Mutating a nanobody against a helix-turn-helix protein from Eubacteriales

The target is a helix-turn-helix protein from Eubacteriales: MTREEKAKKLAKLLEYERLKRGMTQQEFSELLGIPRSSVTSYLLGNTLPGAKKIKIISQKLNLDIPKLLIE

The starting nanobody, numbered sequentially along its chain, is: QVQLVESGGGLVQPGGSLRLSCAASGFLSSFTSVGWYRQAPGKQRELVARFTRTGLAYYADSVKGRFTISGDNAKNTVYLQMNSLKPEDTAVYYCNAELVDLGGGGREYDYWGQGTQVTVSS

Structure prediction before any mutation:
Amino acid sequence: MTREEKAKKLAKLLEYERLKRGMTQQEFSELLGIPRSSVTSYLLGNTLPGAKKIKIISQKLNLDIPKLLIE
Amino acid sequence: QVQLVESGGGLVQPGGSLRLSCAASGFLSSFTSVGWYRQAPGKQRELVARFTRTGLAYYADSVKGRFTISGDNAKNTVYLQMNSLKPEDTAVYYCNAELVDLGGGGREYDYWGQGTQVTVSS
């Protein structure tokens, strides 16, 4: 998978998790402890968070995000 | 500034249908997601349905199969079709839009409508 394909796949995963929790983008950024502008960029599929950020997101959501992205 | 105007609420009998509209006016048309929340008296606001720019449509379990979110790009309008209405659906329904103004330095904006009352009663 290309970096762009990973970013788009992560965006869909994060959007689903946010919406399942009934959260706005602002509330989701507060849950993750990540600035709103960064979260919005991830949700649009424009940027791929680095490994540290993916680990933080995985812990906050209680999901194995690297495994869910598959590659 | 973007303004969101809800319409289409009203009084309907159980089993009936309503279609809510959320028309966007103002300077922005670049929504990342648009959705509907509802709030009954004494209860917390809950997400009902949301459609994202990436193509995801999400529905709360309590409305799944009965409600459908859709859009009309030509009219800058998002709809919530509500079928098989129940007394439990009685609430004020709010449109919410999330957007990023890419021309304005990437600022994030959250907009809420003033709400439209839906009452389902015999």

All structures and effects described here come from computer prediction, not measurement.

1. Applied to the starting nanobody, T54L/A57T gives a predicted gain and becomes the template. In CDR2, T54 only grazes the target's L43, whereas leucine packs against target L44, a plausible hydrophobic match. Neither residue at binder position 57 makes a steady contact, and V100 in CDR3 leaves target T40. The two mutations cannot be credited separately.

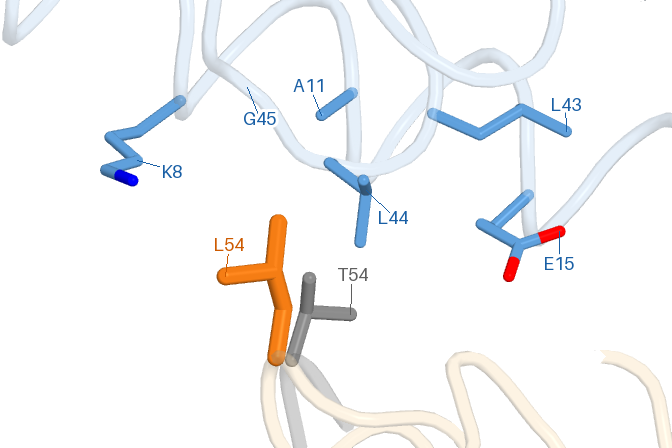
T54L near target E15, L43 and L44, with the old side chain gray, the new one orange and target residues blue. Dashes in these pictures mark polar contacts in a single prediction; the description keeps to bonds found in a majority of the models.

2. With L28I/L56V/R107K, the modelled interface improves, and all three mutations are carried forward. In CDR2, L56 lies against target E15, Y16 and L19, while the shorter valine rests on K12 and E15 of the same helix. Binder positions 28 (CDR1) and 107 (CDR3) have no steady contact before or after, so the contacts offer no clear explanation.

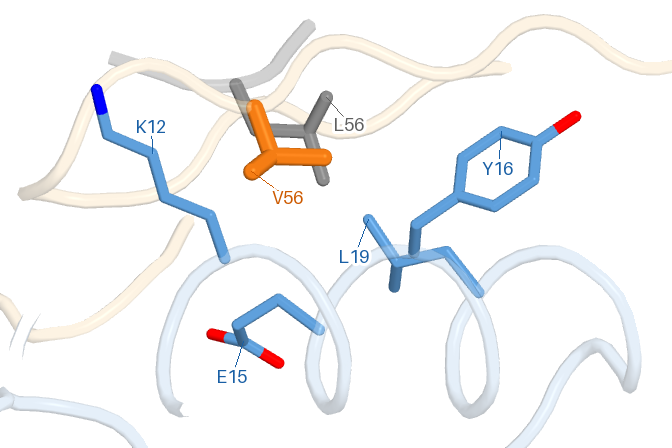
L56V beside target K12, E15, Y16 and L19.

3. T32V/T52S/L102R/D110R scores above the template and replaces it. The pose shifts. In CDR2, S52 gains a hydrogen bond to target E15 and packs on L19. In CDR3, the charge reversal at 110 trades a salt bridge with target R36 for one with E27, plus a hydrogen bond to the G22 backbone. These new bonds may outweigh what CDR1 gives up at position 32: a hydrogen bond to target Q25 and packing on L44. Binder position 102 stays out of steady contact.

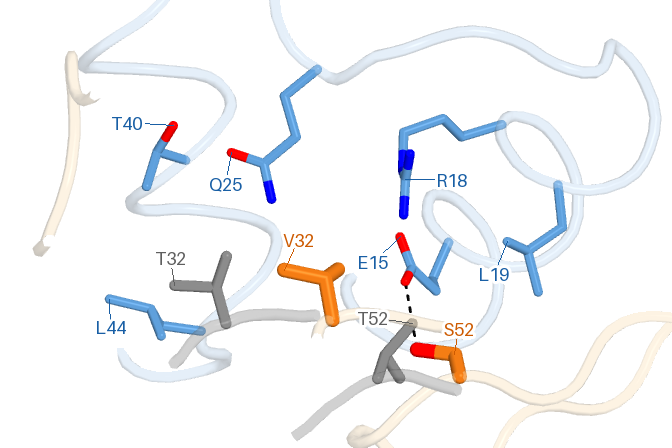
T52S and T32V with target E15, R18, L19, Q25 and L44.

4. R50S/V56T/Y58I brings a large predicted loss, so the template stays. All three sites are in CDR2. Serine hardly reaches target L19, where R50 packed. T56 keeps only K12 of the valine's partners on the target helix, and I58 lies on E15 and Y16 instead of Y16 and K20. Binder S52 also loses its hydrogen bond to E15. Smaller or more polar side chains seem to cover this helix poorly.

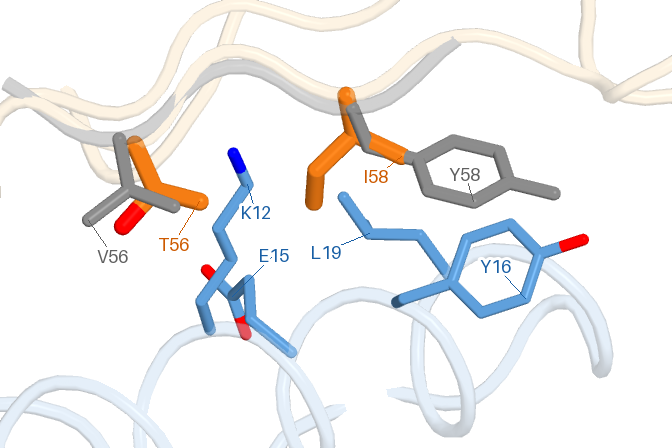
Y58I and V56T near target K12, E15, Y16 and L19, with the old binder laid onto the new pose.

5. The variant F31I/L99T yields a predicted gain and is the new template. Neither position 31 in CDR1 nor position 99 in CDR3 steadily touches the target, before or after. An indirect effect on loop shape is possible, but the contacts do not explain the result.

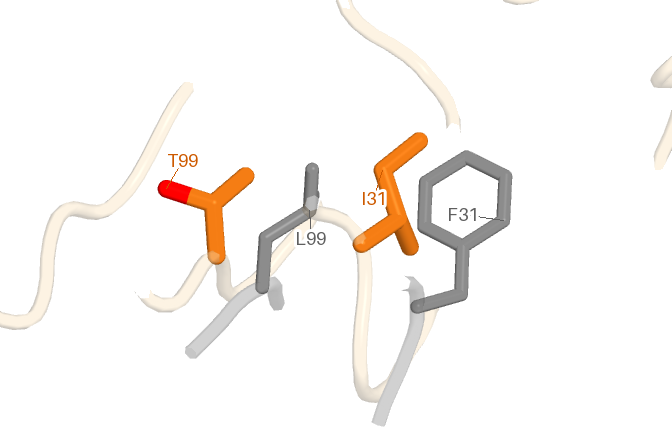
F31I and L99T, with no target residue close enough to be drawn.

6. S52T/Y58S scores far below the template and is dropped. The model cannot place this variant reliably, so only the old contacts are informative. S52 hydrogen-bonds to target E15, and Y58 packs on target Y16 and K20. Removing the aromatic ring may cost that packing, while threonine restores a residue that lacked the E15 bond in the starting design.

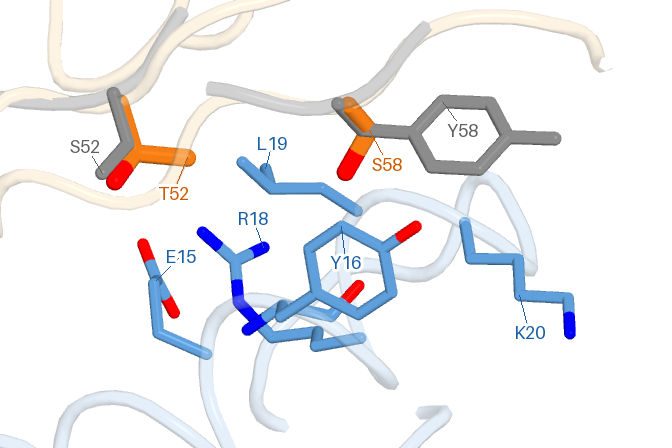
Y58S and S52T near target E15, Y16, L19 and K20, with the variant laid onto the earlier design's pose.

7. Under R50Y/V56Y/Y58W, the modelled interface deteriorates sharply, and the template is kept. The pose moves. Y50 still packs on target L19, but Y56 retains only K12 and W58 only Y16. New framework contacts with target L19, from binder Y37 and L47, do not compensate. Three large rings may be more than CDR2 can fit against the helix.

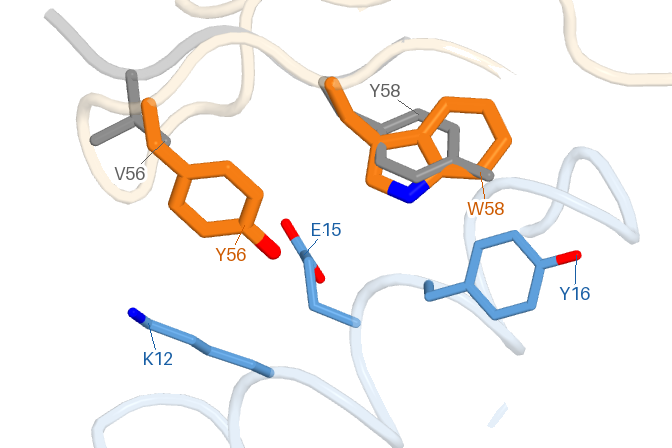
V56Y and Y58W near target K12, E15 and Y16, with the old binder laid onto the new pose.

8. V56I/G106Y/E108S scores about level with the template, which is retained. Isoleucine preserves the valine's contacts with target K12, E15, Y16 and L19. In CDR3, Y106 loses the glycine's backbone hydrogen bond to target R36. S108 gives up the glutamate's salt bridge to R36 and hydrogen bonds to T24 and Q25, but still bonds to Q26. New contacts from binder E98 to target T24 and Q25, and from Y58 to L19, may offset this.

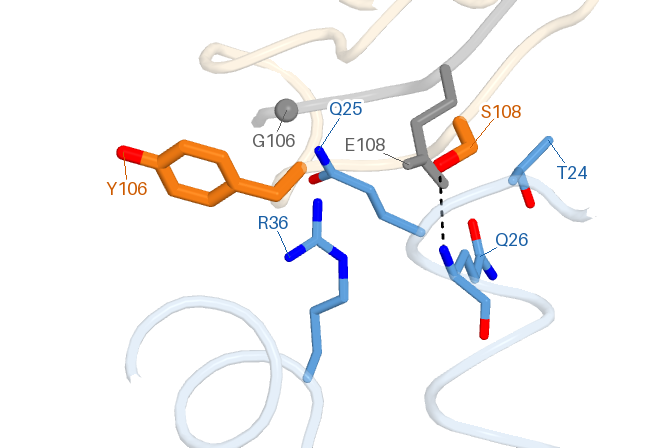
E108S and G106Y with target T24, Q25, Q26 and R36.

9. A large predicted loss follows R50D/Y58F, and the variant is set aside. D50 still touches target L19. F58 spreads over target K12, E15, Y16 and L19 but leaves K20, while binder V56 loses K12 and E15, and S52 loses L19. The phenylalanine's wider reach thus comes at the apparent expense of its neighbours, and aspartate may also be unwelcome near the target's acidic E15.

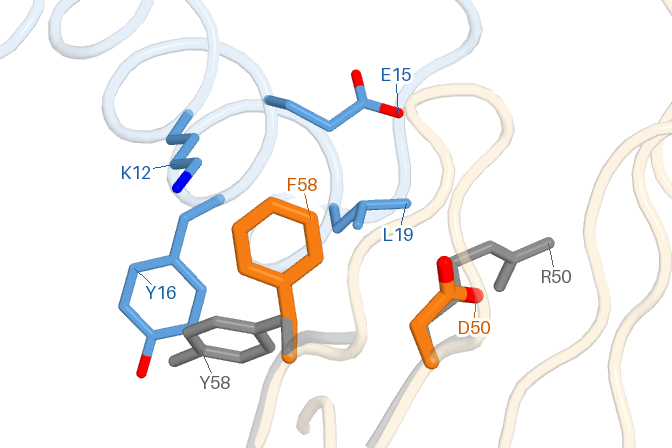
Y58F and R50D near target K12, E15, Y16 and L19, with the old binder laid onto the new pose.

10. S33V/L54Q improves the modelled interface and takes over as the template. In CDR1, valine packs on target L19, which serine only brushed. Q54 gives up the leucine's packing on target E15 and L43 for glancing contacts. Binder R50 now hydrogen-bonds to the backbone of target R18 and L19, despite lying near R18's positive charge. Closer seating around L19 is a plausible cause of the gain.

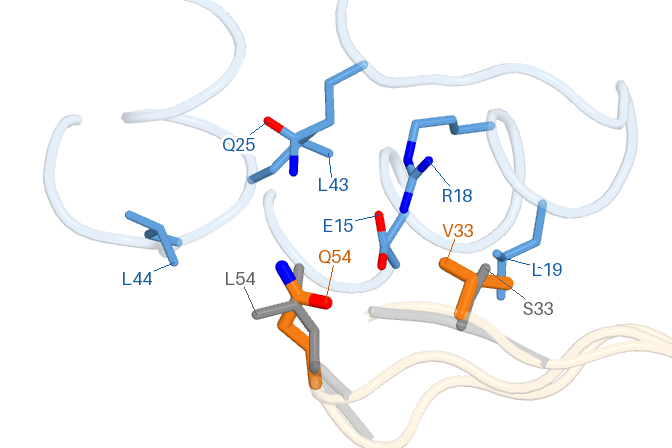
L54Q and S33V with target E15, R18, L19, L43 and L44.

11. T57G/E108L falls far below the template and is not kept. Binder position 57 only skims target Y16 and L19 either way. L108 still packs on target T24, Q25 and R36, but loses the glutamate's salt bridge and all its hydrogen bonds. Since the serine variant fared acceptably without that bridge, the cost may lie in losing polar bonding altogether, or in glycine loosening CDR2.

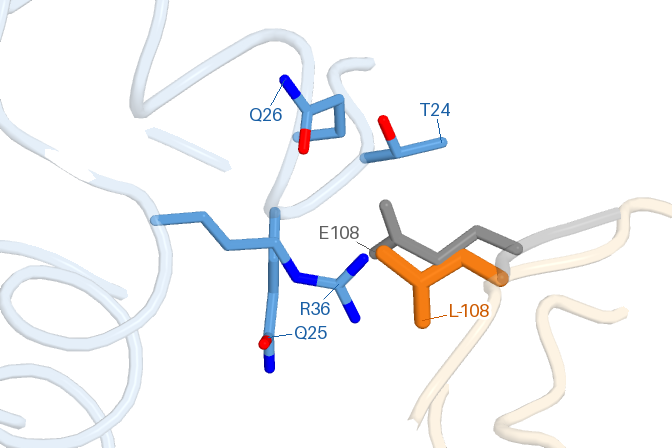
E108L beside target T24, Q25, Q26 and R36.

12. For S52I/G106V/E108M/R110T, the predicted loss is large, and the template stands. No dependable pose emerges. In the template, S52 bonds to target E15, G106 and E108 hold R36, and R110 pairs with E27. The variant removes a hydroxyl and two charges, probably disturbing polar anchors in CDR2 and CDR3 at once.

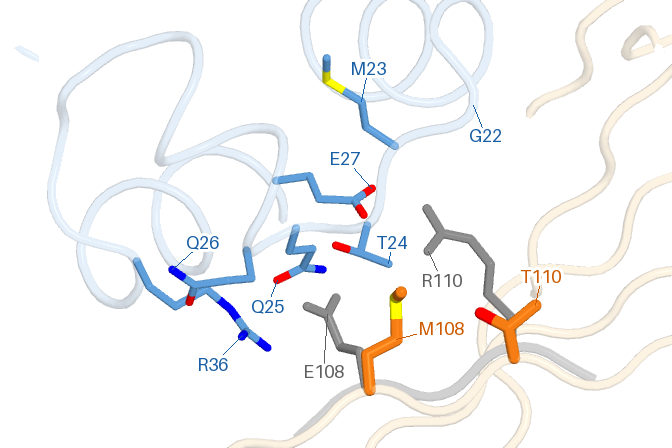
E108M and R110T near target G22, T24, E27 and R36, with the variant laid onto the earlier design's pose.

13. The modelled interface deteriorates greatly with S52Q/Y58V/E108D, which is discarded. Each new residue keeps its main partners: Q52 bonds to target E15, V58 touches Y16, L19 and K20, and D108 bridges to R36. However, the shorter aspartate no longer packs on Q25 or R36, binder R50 loses its bond to target R18, and V56 leaves K12. These modest differences only partly explain so large a drop.

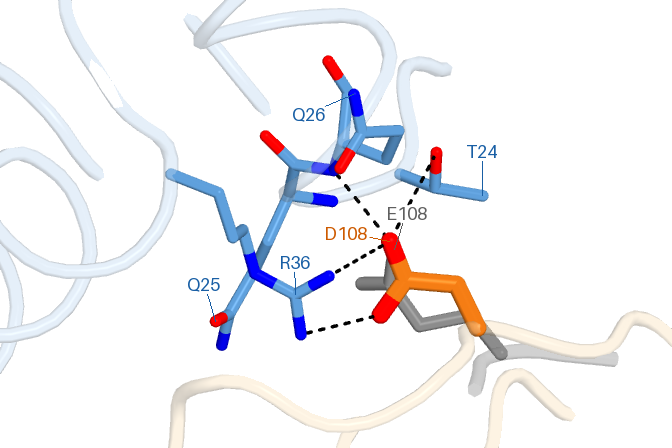
E108D beside target T24, Q25, Q26 and R36.

14. S52G/Y58P scores well below the template and goes no further. Glycine has no hydroxyl to offer target E15 and makes only faint contact with it and L19. Proline keeps the tyrosine's partners, target Y16, L19 and K20, but offers less surface and may strain the backbone. Binder R50 also loses its bond to target R18, and E98 its packing on T24.

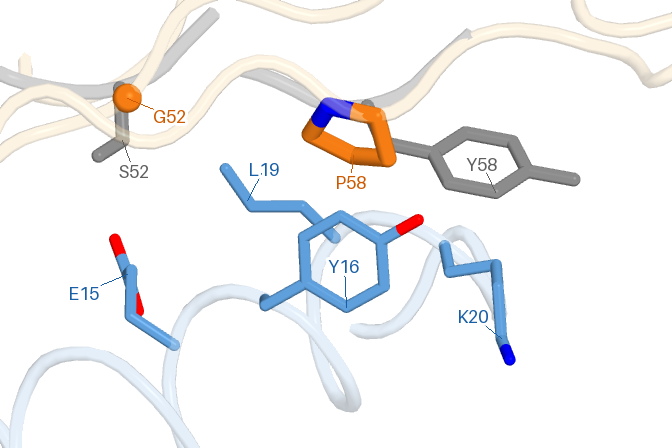
Y58P and S52G near target E15, Y16, L19 and K20.

15. R50K/Y58D produces a large predicted loss, leaving the template in place. R50 hydrogen-bonds to the backbone of target R18, L19 and M23. Lysine keeps the charge but makes none of these bonds, suggesting that arginine's branched head group matters. D58 scarcely touches target L19 and K20 and forms no salt bridge with the latter. Binder S52 also loses its bond to E15.

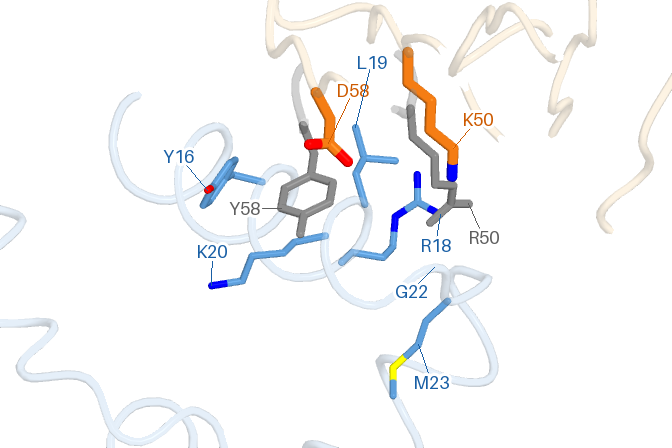
R50K and Y58D near target Y16, R18, L19, K20 and M23.

16. S52G/Y58L/E98K/G106S lands far below the template and is not adopted. Its pose is too uncertain to interpret. In the template, E98 in CDR3 forms a salt bridge with target R18, which lysine would be expected to repel. The variant also removes the S52 hydroxyl and the Y58 ring and alters the glycine that bonds to target R36, so no single cause stands out.

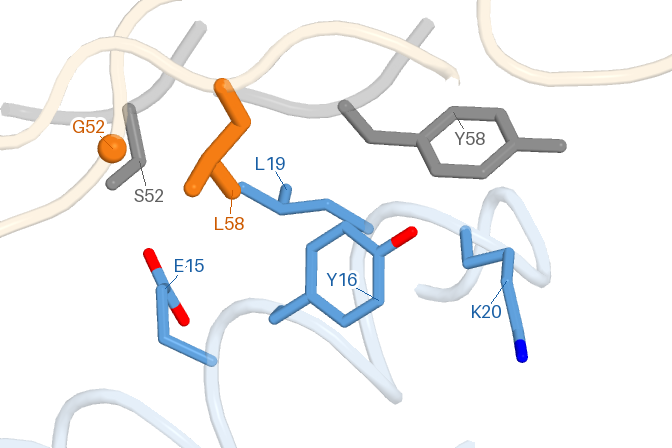
Y58L and S52G near target E15, Y16, L19 and K20.

17. With V56L/T57P/G106A/R110F, the modelled interface deteriorates heavily, and the template is unchanged. L56 only grazes the target helix on which valine packed, perhaps because the neighbouring proline reshapes CDR2. A106 preserves the backbone bond to target R36. F110 packs on target T24 but cannot replace the arginine's bonds to E27 and G22, and binder E108 loses its bond to T24.

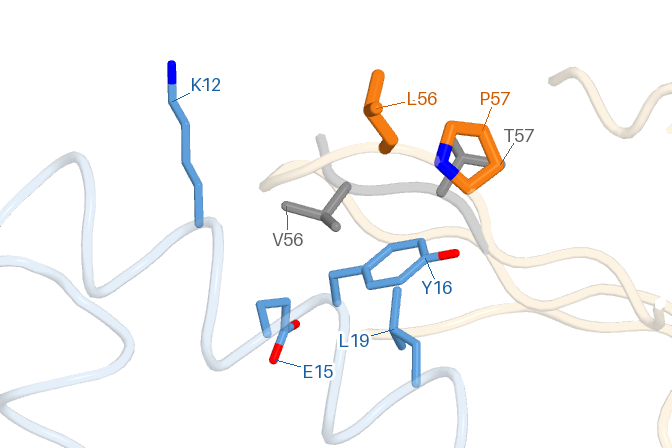
V56L and T57P near target K12, E15, Y16 and L19.

18. V33S/R110K gives a predicted loss, so it is not carried forward. Returning to serine loosens the packing on target L19, and binder R50 loses its bond to the R18 backbone, undoing contacts gained in variant 10. K110 still bonds to the target's G22 backbone but forms no salt bridge with E27. Either mutation could be responsible.

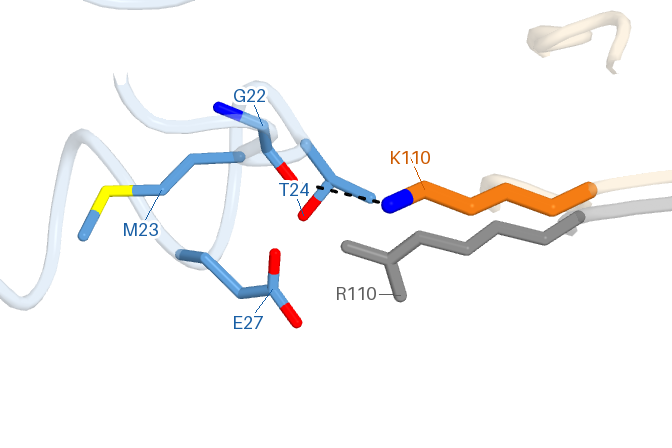
R110K beside target G22, M23, T24 and E27.

19. R50M/V56L/T57D scores far below the template, which is kept. M50 packs on target E15 and L19 but cannot make the arginine's hydrogen bonds. The pose shifts, taking L56 toward target K8 and K12, while D57 gains a salt bridge and a backbone bond to K12. These apparently fail to compensate, as binder V33 also leaves L19 and S52 loses its bond to E15.

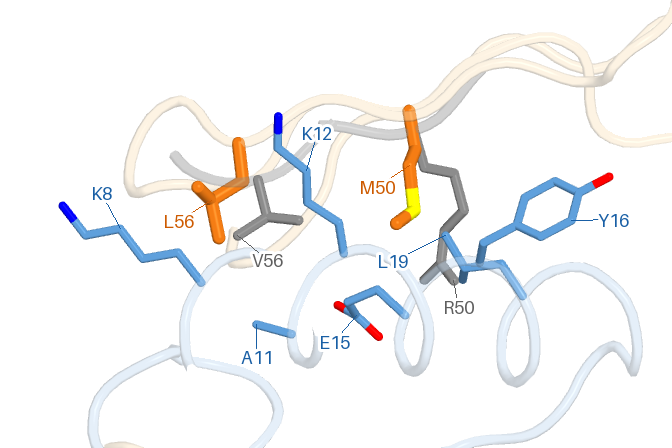
R50M and V56L near target K8, K12, E15 and L19, with the old binder laid onto the new pose.

The best design is variant 10, which accumulates the mutations of variants 1, 2, 3, 5 and 10. It scores far above the starting nanobody, and its interface is predicted with confidence. Its sequence is: QVQLVESGGGLVQPGGSLRLSCAASGFISSIVVVGWYRQAPGKQRELVARFSRQGVTYYADSVKGRFTISGDNAKNTVYLQMNSLKPEDTAVYYCNAETVDRGGGGKEYRYWGQGTQVTVSS

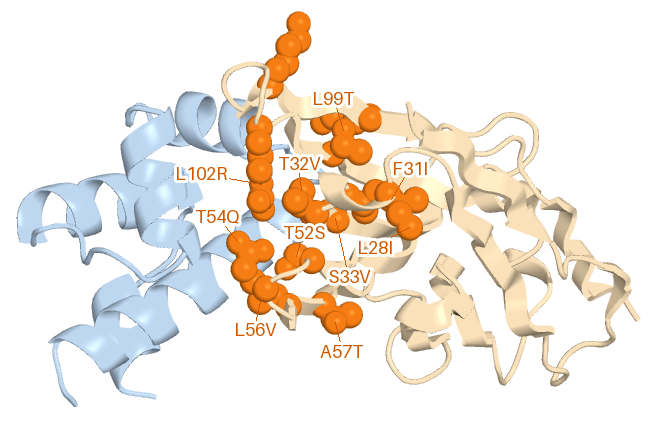
The final complex, with the target pale blue, the binder pale orange and side chains that differ from the start as orange spheres.

The predictions favor a binder that covers the target helix from K12 to K20, centred on L19. They prefer valine at binder position 33, valine or perhaps isoleucine at 56, and tyrosine at 58, with framework L47 against target K20. Within that patch, they favor a small hydroxyl at 52 for target E15 and arginine at 50 for the backbone of R18, L19 and M23.

In CDR3, the predictions favor complementary charges: E98 for target R18, R110 for E27, and E108 for R36 and the T24 to Q26 stretch. Position 108 may tolerate serine, and the backbone bond from G106 to target R36 appears dispensable.

The modelled results argue against crowding CDR2 with large rings, stripping its side chains down, or making the polar CDR3 anchors hydrophobic. Every variant that alters the template's R50, S52 or Y58 shows a large predicted loss. Because those mutations always come in combination, the evidence supports preserving the group more firmly than any one member.